Mutating a minibinder against a bacterial cupin protein

The target is a bacterial cupin domain-containing protein, and the sequence used here may be just one domain of it.

Target sequence: DQLTTTHRHNYESVIYIISGAGFSMVGETLVSWTAGDAIYIPVWRWHKHVNTSEDAEATYIACENTPLLQALGVALREEAS

The site consists mostly of beta strands, including target residues Ser13 to Ile18, Asp37 to Tyr40 and Ala58 to Glu64. The binder has 72 residues and meets it with two helices, two strands and their loops.

Starting binder: QISVDDVERLLEVLRDLLLNGRPPEGFKFADEDGDPESRVSLARKFIVVAEDYLPELENDSDYDGGIRLYKQ

The two are predicted to dock like this:
């Protein structure tokens, strides 16, 4: 099982799936995806992304509305423990 | 590597959300309760991010503009 960590951050993001298949947990909701899907991640919602394919790498881009927060040094991220 | 085509495909999805006022088939939200105007406003914000990033990608610049590639 290859899982990303569960995390949240103070900015919203859209994940666009380029290739692969899997799911994201967003809060308590499971959102399955395949290539071409987009997933919205709200501000401060706990989430993780899981590749369910045994044979294929999943590839995605995260589009995050953070340039101002990053320029000011106030983008925040928290890992679940 | 992020390609121009990948960013343009993301833009197509976001523009589709903006034009239709509701998420297209492949655009997913965890909650079913979002109102359409919030989703349209969301689309505008991310379109700006992607449109600002695209010329920097074409110029192979070090612009860190809110789009990142992940593999796993």
């Amino acid at each position: 099982d290859q899982l990303t960590t569960t995390h949240r951050h103070n900015y919203e993001s859209v994940i666009y799936i380029i290739s692969g298949a899997g799911f994201s947990m967003v809060g308590e909701t499971l959102v399955s995806w395949t290539a071409g899907d987009a997933i919205y991640i709200p501000v401060w919602r706990w989430h993780k992304h899981v590749n369910t394919s045994e044979d294929a790498e999943a590839t995605y881009i995260a589009c995050e509305n953070t340039p101002l927060l990053q320029a000011l040094g106030v983008a925040l991220r928290e890992e679940a423990s | 590597q992020i390609s121009v085509d990948d960013v343009e495909r993301l833009l197509e999805v976001l523009r589709d959300l903006l034009l239709n006022g509701r998420p297209p088939e492949g655009f997913k939200f965890a909650d079913e309760d979002g109102d359409p105007e919030s989703r349209v406003s969301l689309a505008r914000k991310f379109i700006v991010v992607a449109e600002d990033y695209l010329p920097e990608l074409e110029n192979d610049s070090d612009y860190d503009g809110g789009i990142r590639l992940y593999k796993q």

Every structure and binding outcome below is computed, not measured. Mutations always refer to the binder, and each design is built on, and compared with, the best design so far.

What does Val49Ile do in the second helix, where valine rests against target Cys63 and Asn65?

Prediction: The mutation is predicted to be harmless but no gain, so it is not kept. Isoleucine touches the same residues, suggesting room for its extra methyl group.

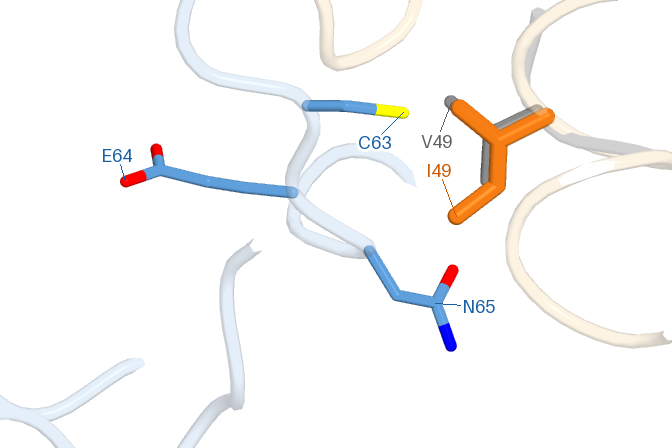
Val49Ile beside target Cys63, Glu64 and Asn65, with the old side chain gray, the new one orange and target residues blue. Throughout, dashed lines are the polar contacts of just the one model drawn; the text goes by what most predictions agree on, which may be fewer bonds.

How do Arg9Lys, Lys28His and Gln72Arg fare together? Binder Arg9 touches target Tyr16, Lys28 forms a salt bridge with target Asp37, and Gln72 lies against target Asn51.

Prediction: Binding is expected to stay about the same, and none is kept. Lys9 still touches target Tyr16, and Arg72 reaches target Gln2 and Leu3. His28 loses the salt bridge but retains backbone hydrogen bonds to target Ala38 and Tyr40, which may matter more.

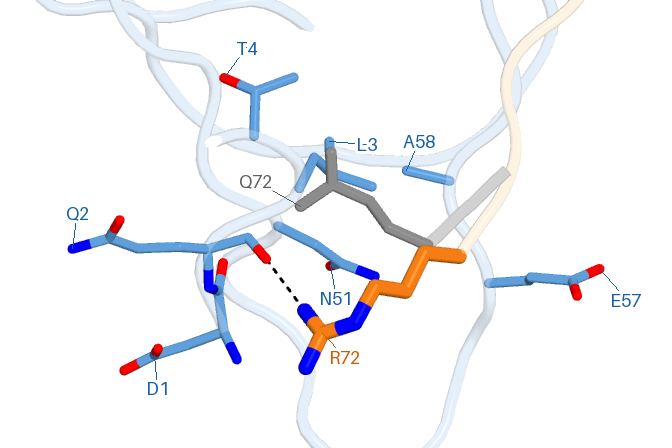
Gln72Arg near target Gln2, Leu3, Asn51 and Ala58.

What follows from Leu10Ala, Leu42Ile and Asp64Glu? Leu10, in the first helix, nestles among target Tyr16, Ile61 and Cys63. Leu42 meets target Tyr40, and Asp64 grazes target Gln70.

Prediction: This design is expected to be a much weaker binder, with no reliable placement on the target. Alanine may underfill a hydrophobic patch, though the mutations cannot be judged separately.

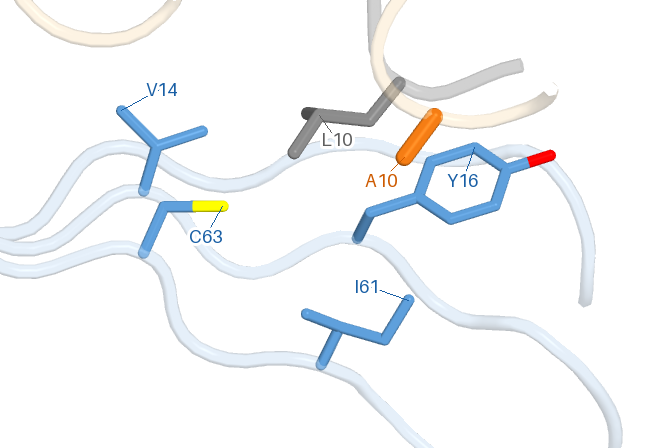
Leu10Ala among target Val14, Tyr16, Ile61 and Cys63.

What about Ala30Ser, Lys45His and Leu69Trp? Loop residue Ala30 touches target Val26 and Thr29, Lys45 pairs with target Glu12, and Leu69 lies on target Thr59 and Ile61.

Prediction: The combination is predicted to be harmful. Ser30 keeps its contacts, His45 trades the salt bridge for contact with target Asn65, and Trp69 only brushes the target strand. A poor fit of the bulky tryptophan is one possible cause.

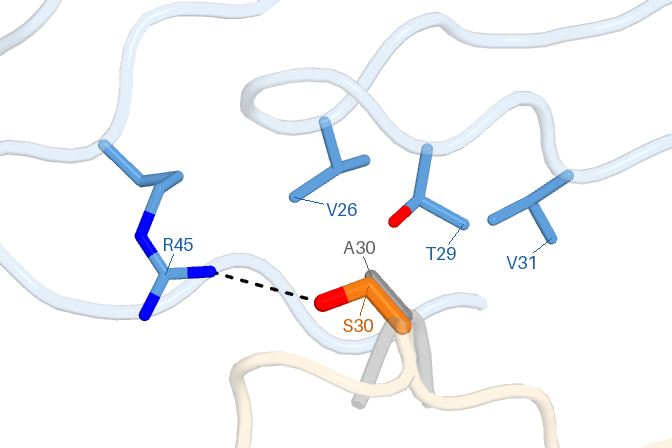
Ala30Ser near target Val26, Thr29 and Val31.

How does Lys28Thr fare alone? This first-strand lysine touches target Val31, hydrogen-bonds to the backbone of target Ser32 and pairs with target Asp37.

Prediction: It is predicted to be harmless, and the starting design stays. Threonine loses both polar side-chain contacts but keeps target Val31 and the backbone bonds, again suggesting that the salt bridge is dispensable.

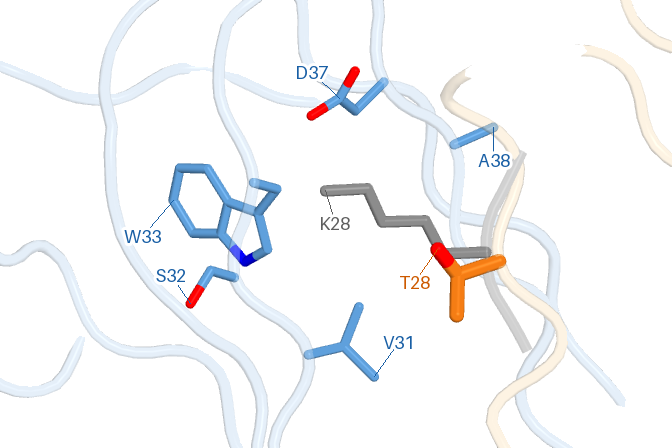
Lys28Thr beside target Val31, Ser32 and Asp37.

What happens with Ile2Val, Phe46Leu and Tyr70Gln? Ile2 touches target Ile61, Phe46 reaches from the second helix into a patch including target Val14, Tyr40 and Cys63, and Tyr70 covers target Tyr60 and Ala62.

Prediction: Little change in binding is expected, and the set is not kept. Val2 retains its contact, Leu46 leaves target Tyr40 and reaches target Asn65, and Gln70 adds a hydrogen bond to the backbone of target Leu3. Gains and losses may cancel.

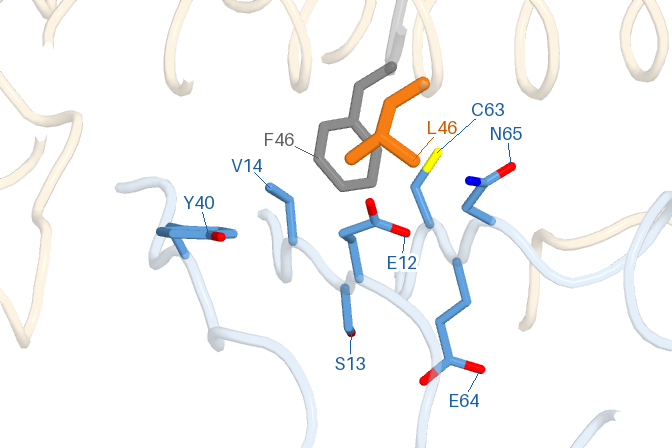
Phe46Leu among target Val14, Tyr40, Cys63 and Asn65.

What do Leu10Glu, Lys45Ala and Lys71Ser do? Leu10 occupies the patch by target Tyr16, Lys45 pairs with target Glu12, and Lys71 touches target Glu57 and Thr59.

Prediction: They are predicted to be very harmful, and no trustworthy complex emerges. Burying a glutamate's charge among hydrophobic groups is a likely cost, although the other mutations may contribute.

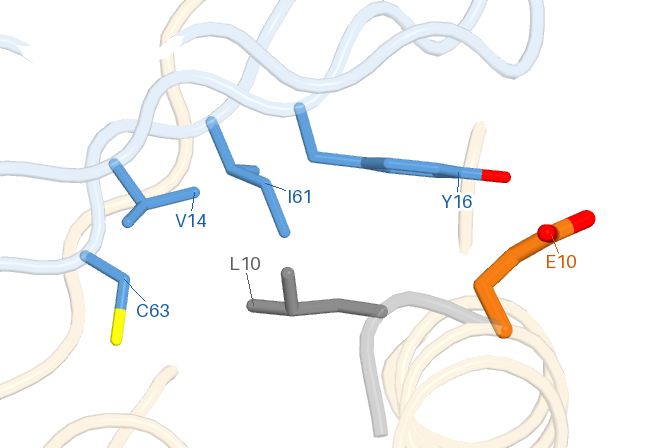
Leu10Glu, laid onto the earlier design's pose, near target Tyr16, Ile61 and Cys63.

How does a design with Leu10Gln, Phe27Val and Lys28Pro compare? Leu10 sits in that same patch, Phe27 covers target Val14 and Ala38, and Lys28 makes backbone bonds to target Ala38 and Tyr40.

Prediction: It is expected to be a far weaker binder, and its position is uncertain. Proline lacks the amide hydrogen used in strand pairing, while the other mutations probably erode hydrophobic packing.

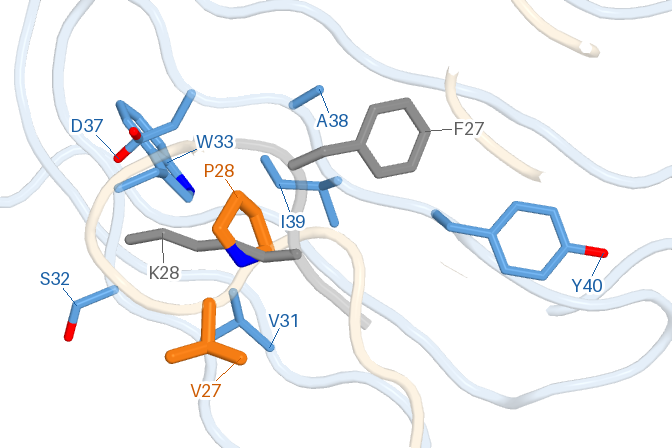
Lys28Pro and Phe27Val beside target Val31, Asp37, Ala38 and Tyr40.

What if Leu10Glu comes with Lys28Leu and Phe46Leu? The original residues' partners include target Tyr16, Asp37 and Tyr40, respectively.

Prediction: This set is also predicted to be very harmful, leaving no dependable contacts to inspect. Suspicion falls on Glu10, since earlier designs tolerate Phe46Leu and the loss of the lysine at 28.

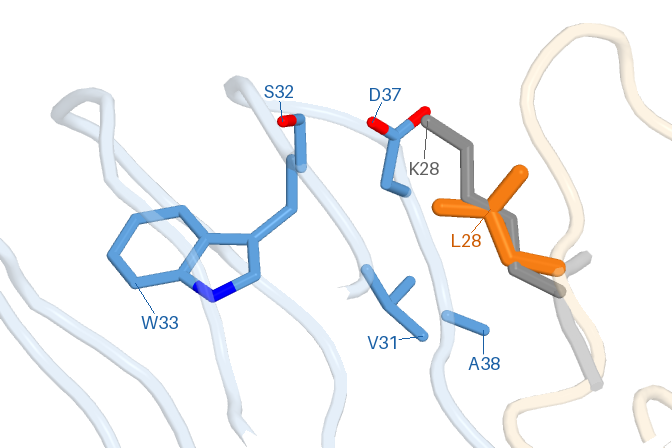
Lys28Leu near target Val31, Ser32 and Asp37.

What is the effect of Leu17Trp, at a first-helix position with no consistent target contact?

Prediction: The design is expected to be a stronger binder, and Leu17Trp is carried forward. Trp17 makes no consistent contact either, but binder Phe27, Asp31 and Leu42 gain contacts with target Tyr40, Pro42 and Glu12, respectively. Some others disappear, including binder Lys45's salt bridge. The larger ring may adjust the binder's own packing, but the contacts do not establish why it helps.

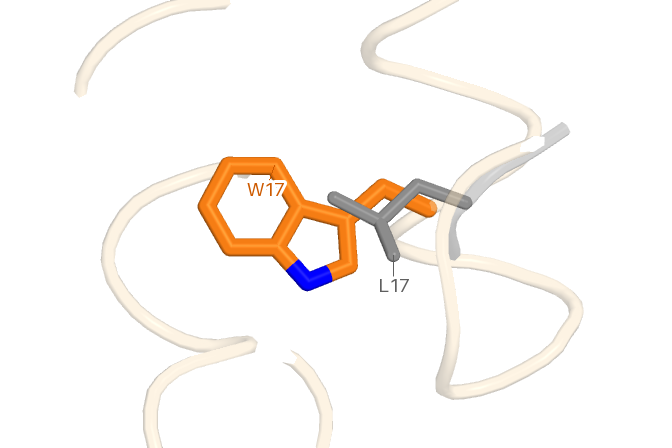
Leu17Trp, with no target residue close enough to draw.

What comes of Leu14Ile, Asp33Asn and Arg68Trp? Leu14 has no lasting target contact, Asp33 pairs with target Arg45, and Arg68 makes a backbone bond to target Ala62.

Prediction: Together they are predicted to be harmful. Ile14 reaches target Val14 and Trp68 keeps the backbone bond, but Asn33 loses the salt bridge and binder Asp31 leaves target Pro42. A loosened acidic loop may be part of the reason.

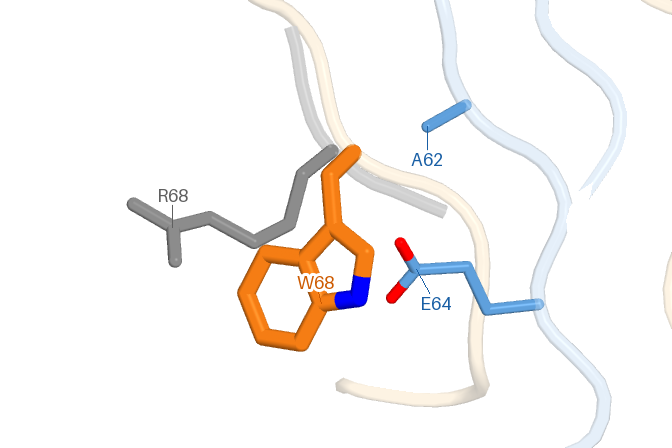
Arg68Trp beside target Ala62 and Glu64.

How do Arg9Tyr, Leu10Pro and Phe29Leu affect binding? Arg9 and Leu10 both touch target Tyr16, while Phe29 leans on target Tyr40.

Prediction: A much weaker binder is expected, with no credible bound arrangement. Proline probably disrupts the first helix, though its effect is not isolated.

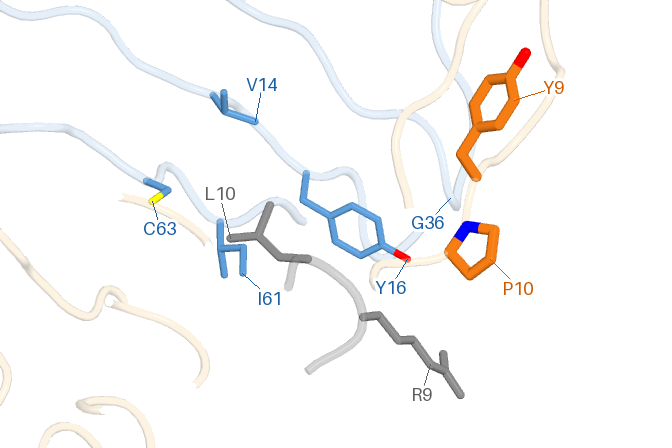
Leu10Pro and Arg9Tyr, laid onto the earlier design's pose, near target Tyr16, Ile61 and Cys63.

What about Leu14Trp, Phe27Tyr and Leu42Asn? Leu14 lacks a regular target partner, Phe27 touches target Val14, Ala38 and Tyr40, and Leu42 touches target Glu12 and Tyr40.

Prediction: The set is predicted to be very harmful, and the binder cannot be placed reliably. Added bulk and polarity at hydrophobic positions could disturb either the fold or the interface.

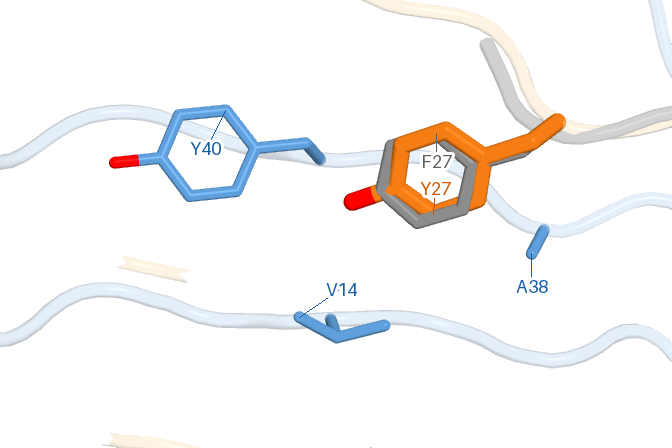
Phe27Tyr among target Val14, Ala38 and Tyr40.

What does Leu14Glu do alone, replacing a first-helix leucine without a consistent target contact?

Prediction: The result is expected to be a far weaker binder, with no well-defined complex. Lost target contacts cannot explain this. Leucine likely belongs to the binder's hydrophobic core, where a charge would be costly.

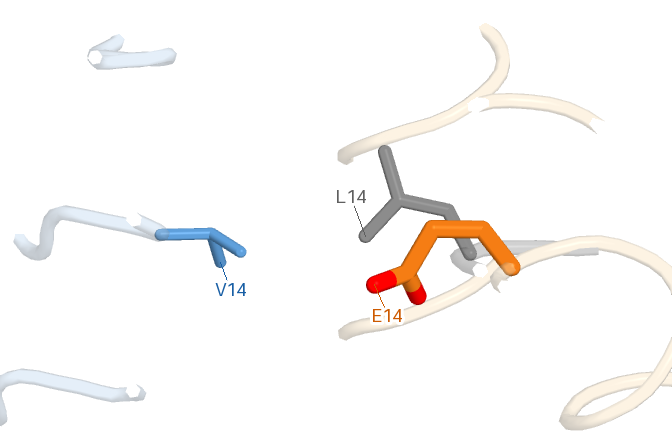
Leu14Glu near target Val14.

How does Leu10Met fare in the patch formed by target Tyr16, Ile61 and Cys63?

Prediction: Methionine is predicted to be harmless, though it is not kept. It touches the same residues as leucine. The contrast with the designs carrying alanine, glutamate, glutamine or proline suggests that this position needs a sizeable hydrophobic side chain.

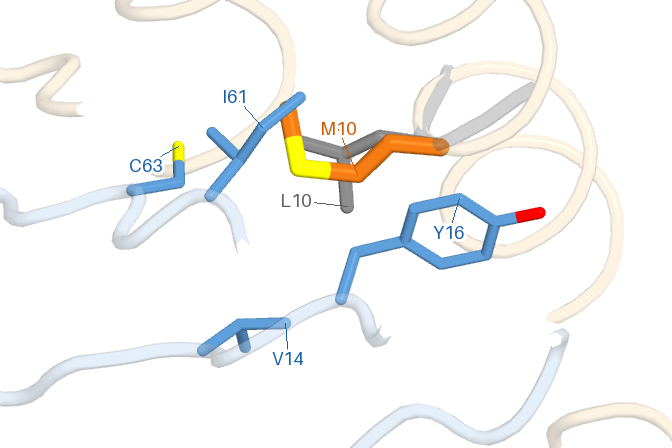
Leu10Met among target Val14, Tyr16, Ile61 and Cys63.

What happens with Lys45Arg, Tyr70His and Lys71Arg? Lys45 now touches target Asn65. On the second strand, Tyr70 covers target Tyr60 and Ala62, and Lys71 meets target Glu57 and Thr59.

Prediction: The combination is predicted to be helpful, and all three are carried forward. Binder Arg45, His70 and Arg71 retain contact with target Asn65, Tyr60 and Glu57, respectively. Nearby, binder Arg68 gains a salt bridge to target Glu64, and Ile67 regains target Ile61. The strand may sit better despite some lost contacts, but no single mutation can take the credit.

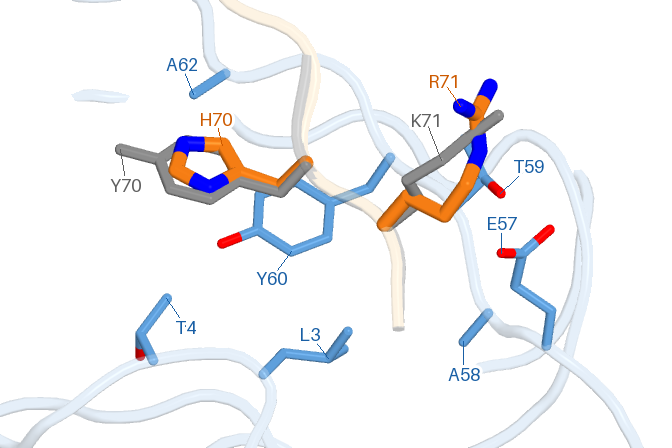
Tyr70His and Lys71Arg beside target Glu57, Thr59, Tyr60 and Ala62.

What follows from Lys28Gly, Phe29Tyr and Arg68Met? Lys28 pairs with the target strand at Ala38 and Tyr40, Phe29 touches target Tyr40, and Arg68 bonds to target Ala62 and Glu64.

Prediction: This design is expected to be a much weaker binder. Gly28 and Tyr29 lose their hold on the target, and neighboring backbone bonds vanish too. Met68 keeps only its backbone bond. Flexible glycine may destabilize the first strand where histidine and threonine do not, although the other mutations could share the blame.

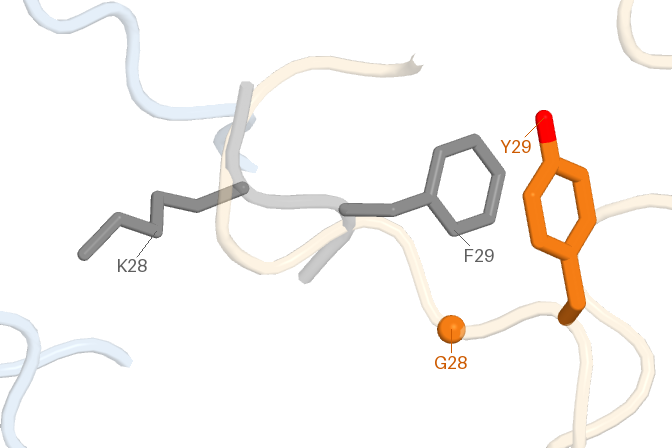
Lys28Gly and Phe29Tyr, with the old binder laid onto the new pose and no target residue close enough to draw.

What does Asp31Glu do? This loop aspartate touches target Tyr40 and Pro42 and forms a salt bridge with target Arg45.

Prediction: Although it preserves the charge, the mutation is predicted to be harmful. Glu31 merely skims target Thr29, and binder Ala30 loses its backbone bond to target Tyr40. The longer side chain probably does not fit the loop's geometry.

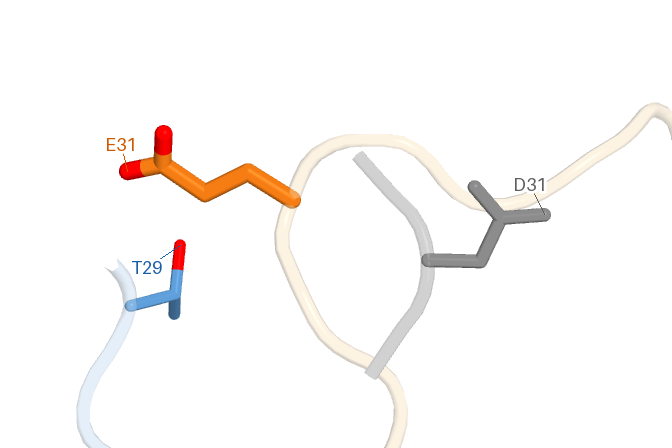
Asp31Glu near target Thr29, with the old binder laid onto the new pose.

How does Phe46Leu fare alone? The ring currently touches target Glu12, Ser13, Val14, Tyr40 and Cys63.

Prediction: A weaker binder is expected, so phenylalanine stays. Leucine gives up target Glu12, Ser13 and Tyr40 for target Glu64 and Asn65, apparently covering the patch less well. Its earlier tolerance may reflect the accompanying mutations or the different parent design.

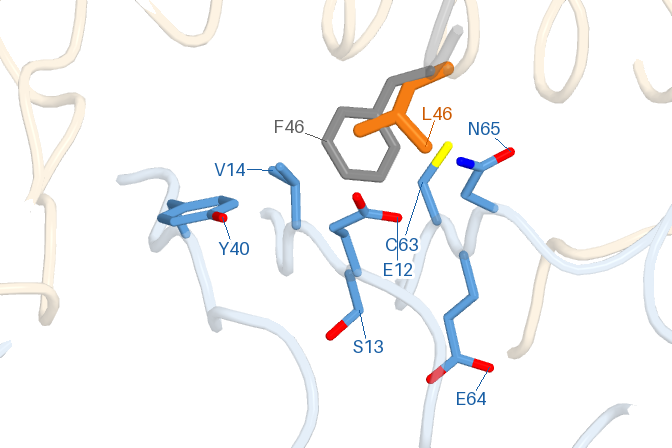
Phe46Leu among target Glu12, Ser13, Val14, Tyr40 and Cys63.

The best design overall carries Leu17Trp, Lys45Arg, Tyr70His and Lys71Arg. It is expected to be a stronger binder than the start, and its interface is modelled with confidence.

Final binder: QISVDDVERLLEVLRDWLLNGRPPEGFKFADEDGDPESRVSLARRFIVVAEDYLPELENDSDYDGGIRLHRQ

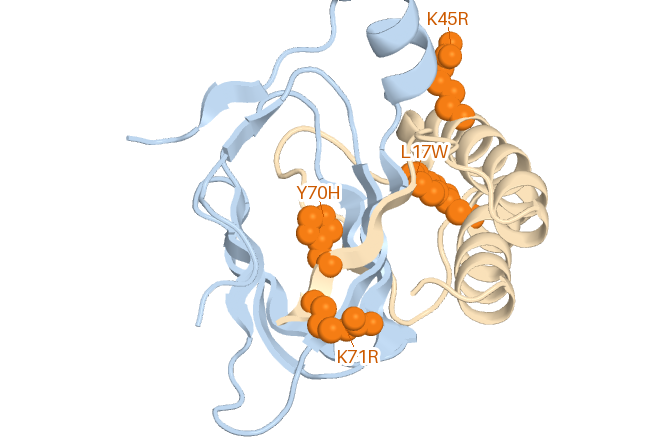
The final complex, with the target pale blue, the binder pale orange and side chains that differ from the start as orange spheres.

The predictions favor a binder that pairs backbones with two target strands: binder residues 26 to 30 with target Ala38 and Tyr40, and binder residues 66 to 72 with target Ala58 to Glu64. Some side chains there can vary, with lysine, histidine or threonine all accepted at 28. For hydrophobic packing, the favored binder residues are leucine or methionine at 10 and phenylalanine at 46. Binder Phe27, Phe29 and Leu42 surround target Tyr40 and seem worth retaining, though none is tested alone.

The predictions also favor a short aspartate at 31, in an acidic loop facing target Arg45, along with tryptophan at 17 and binder Arg45, His70 and Arg71 as a set. They argue against a negative charge at 14 and, on the evidence of combined mutations, against small or polar residues at 10, proline at 10 or 28, and glycine at 28.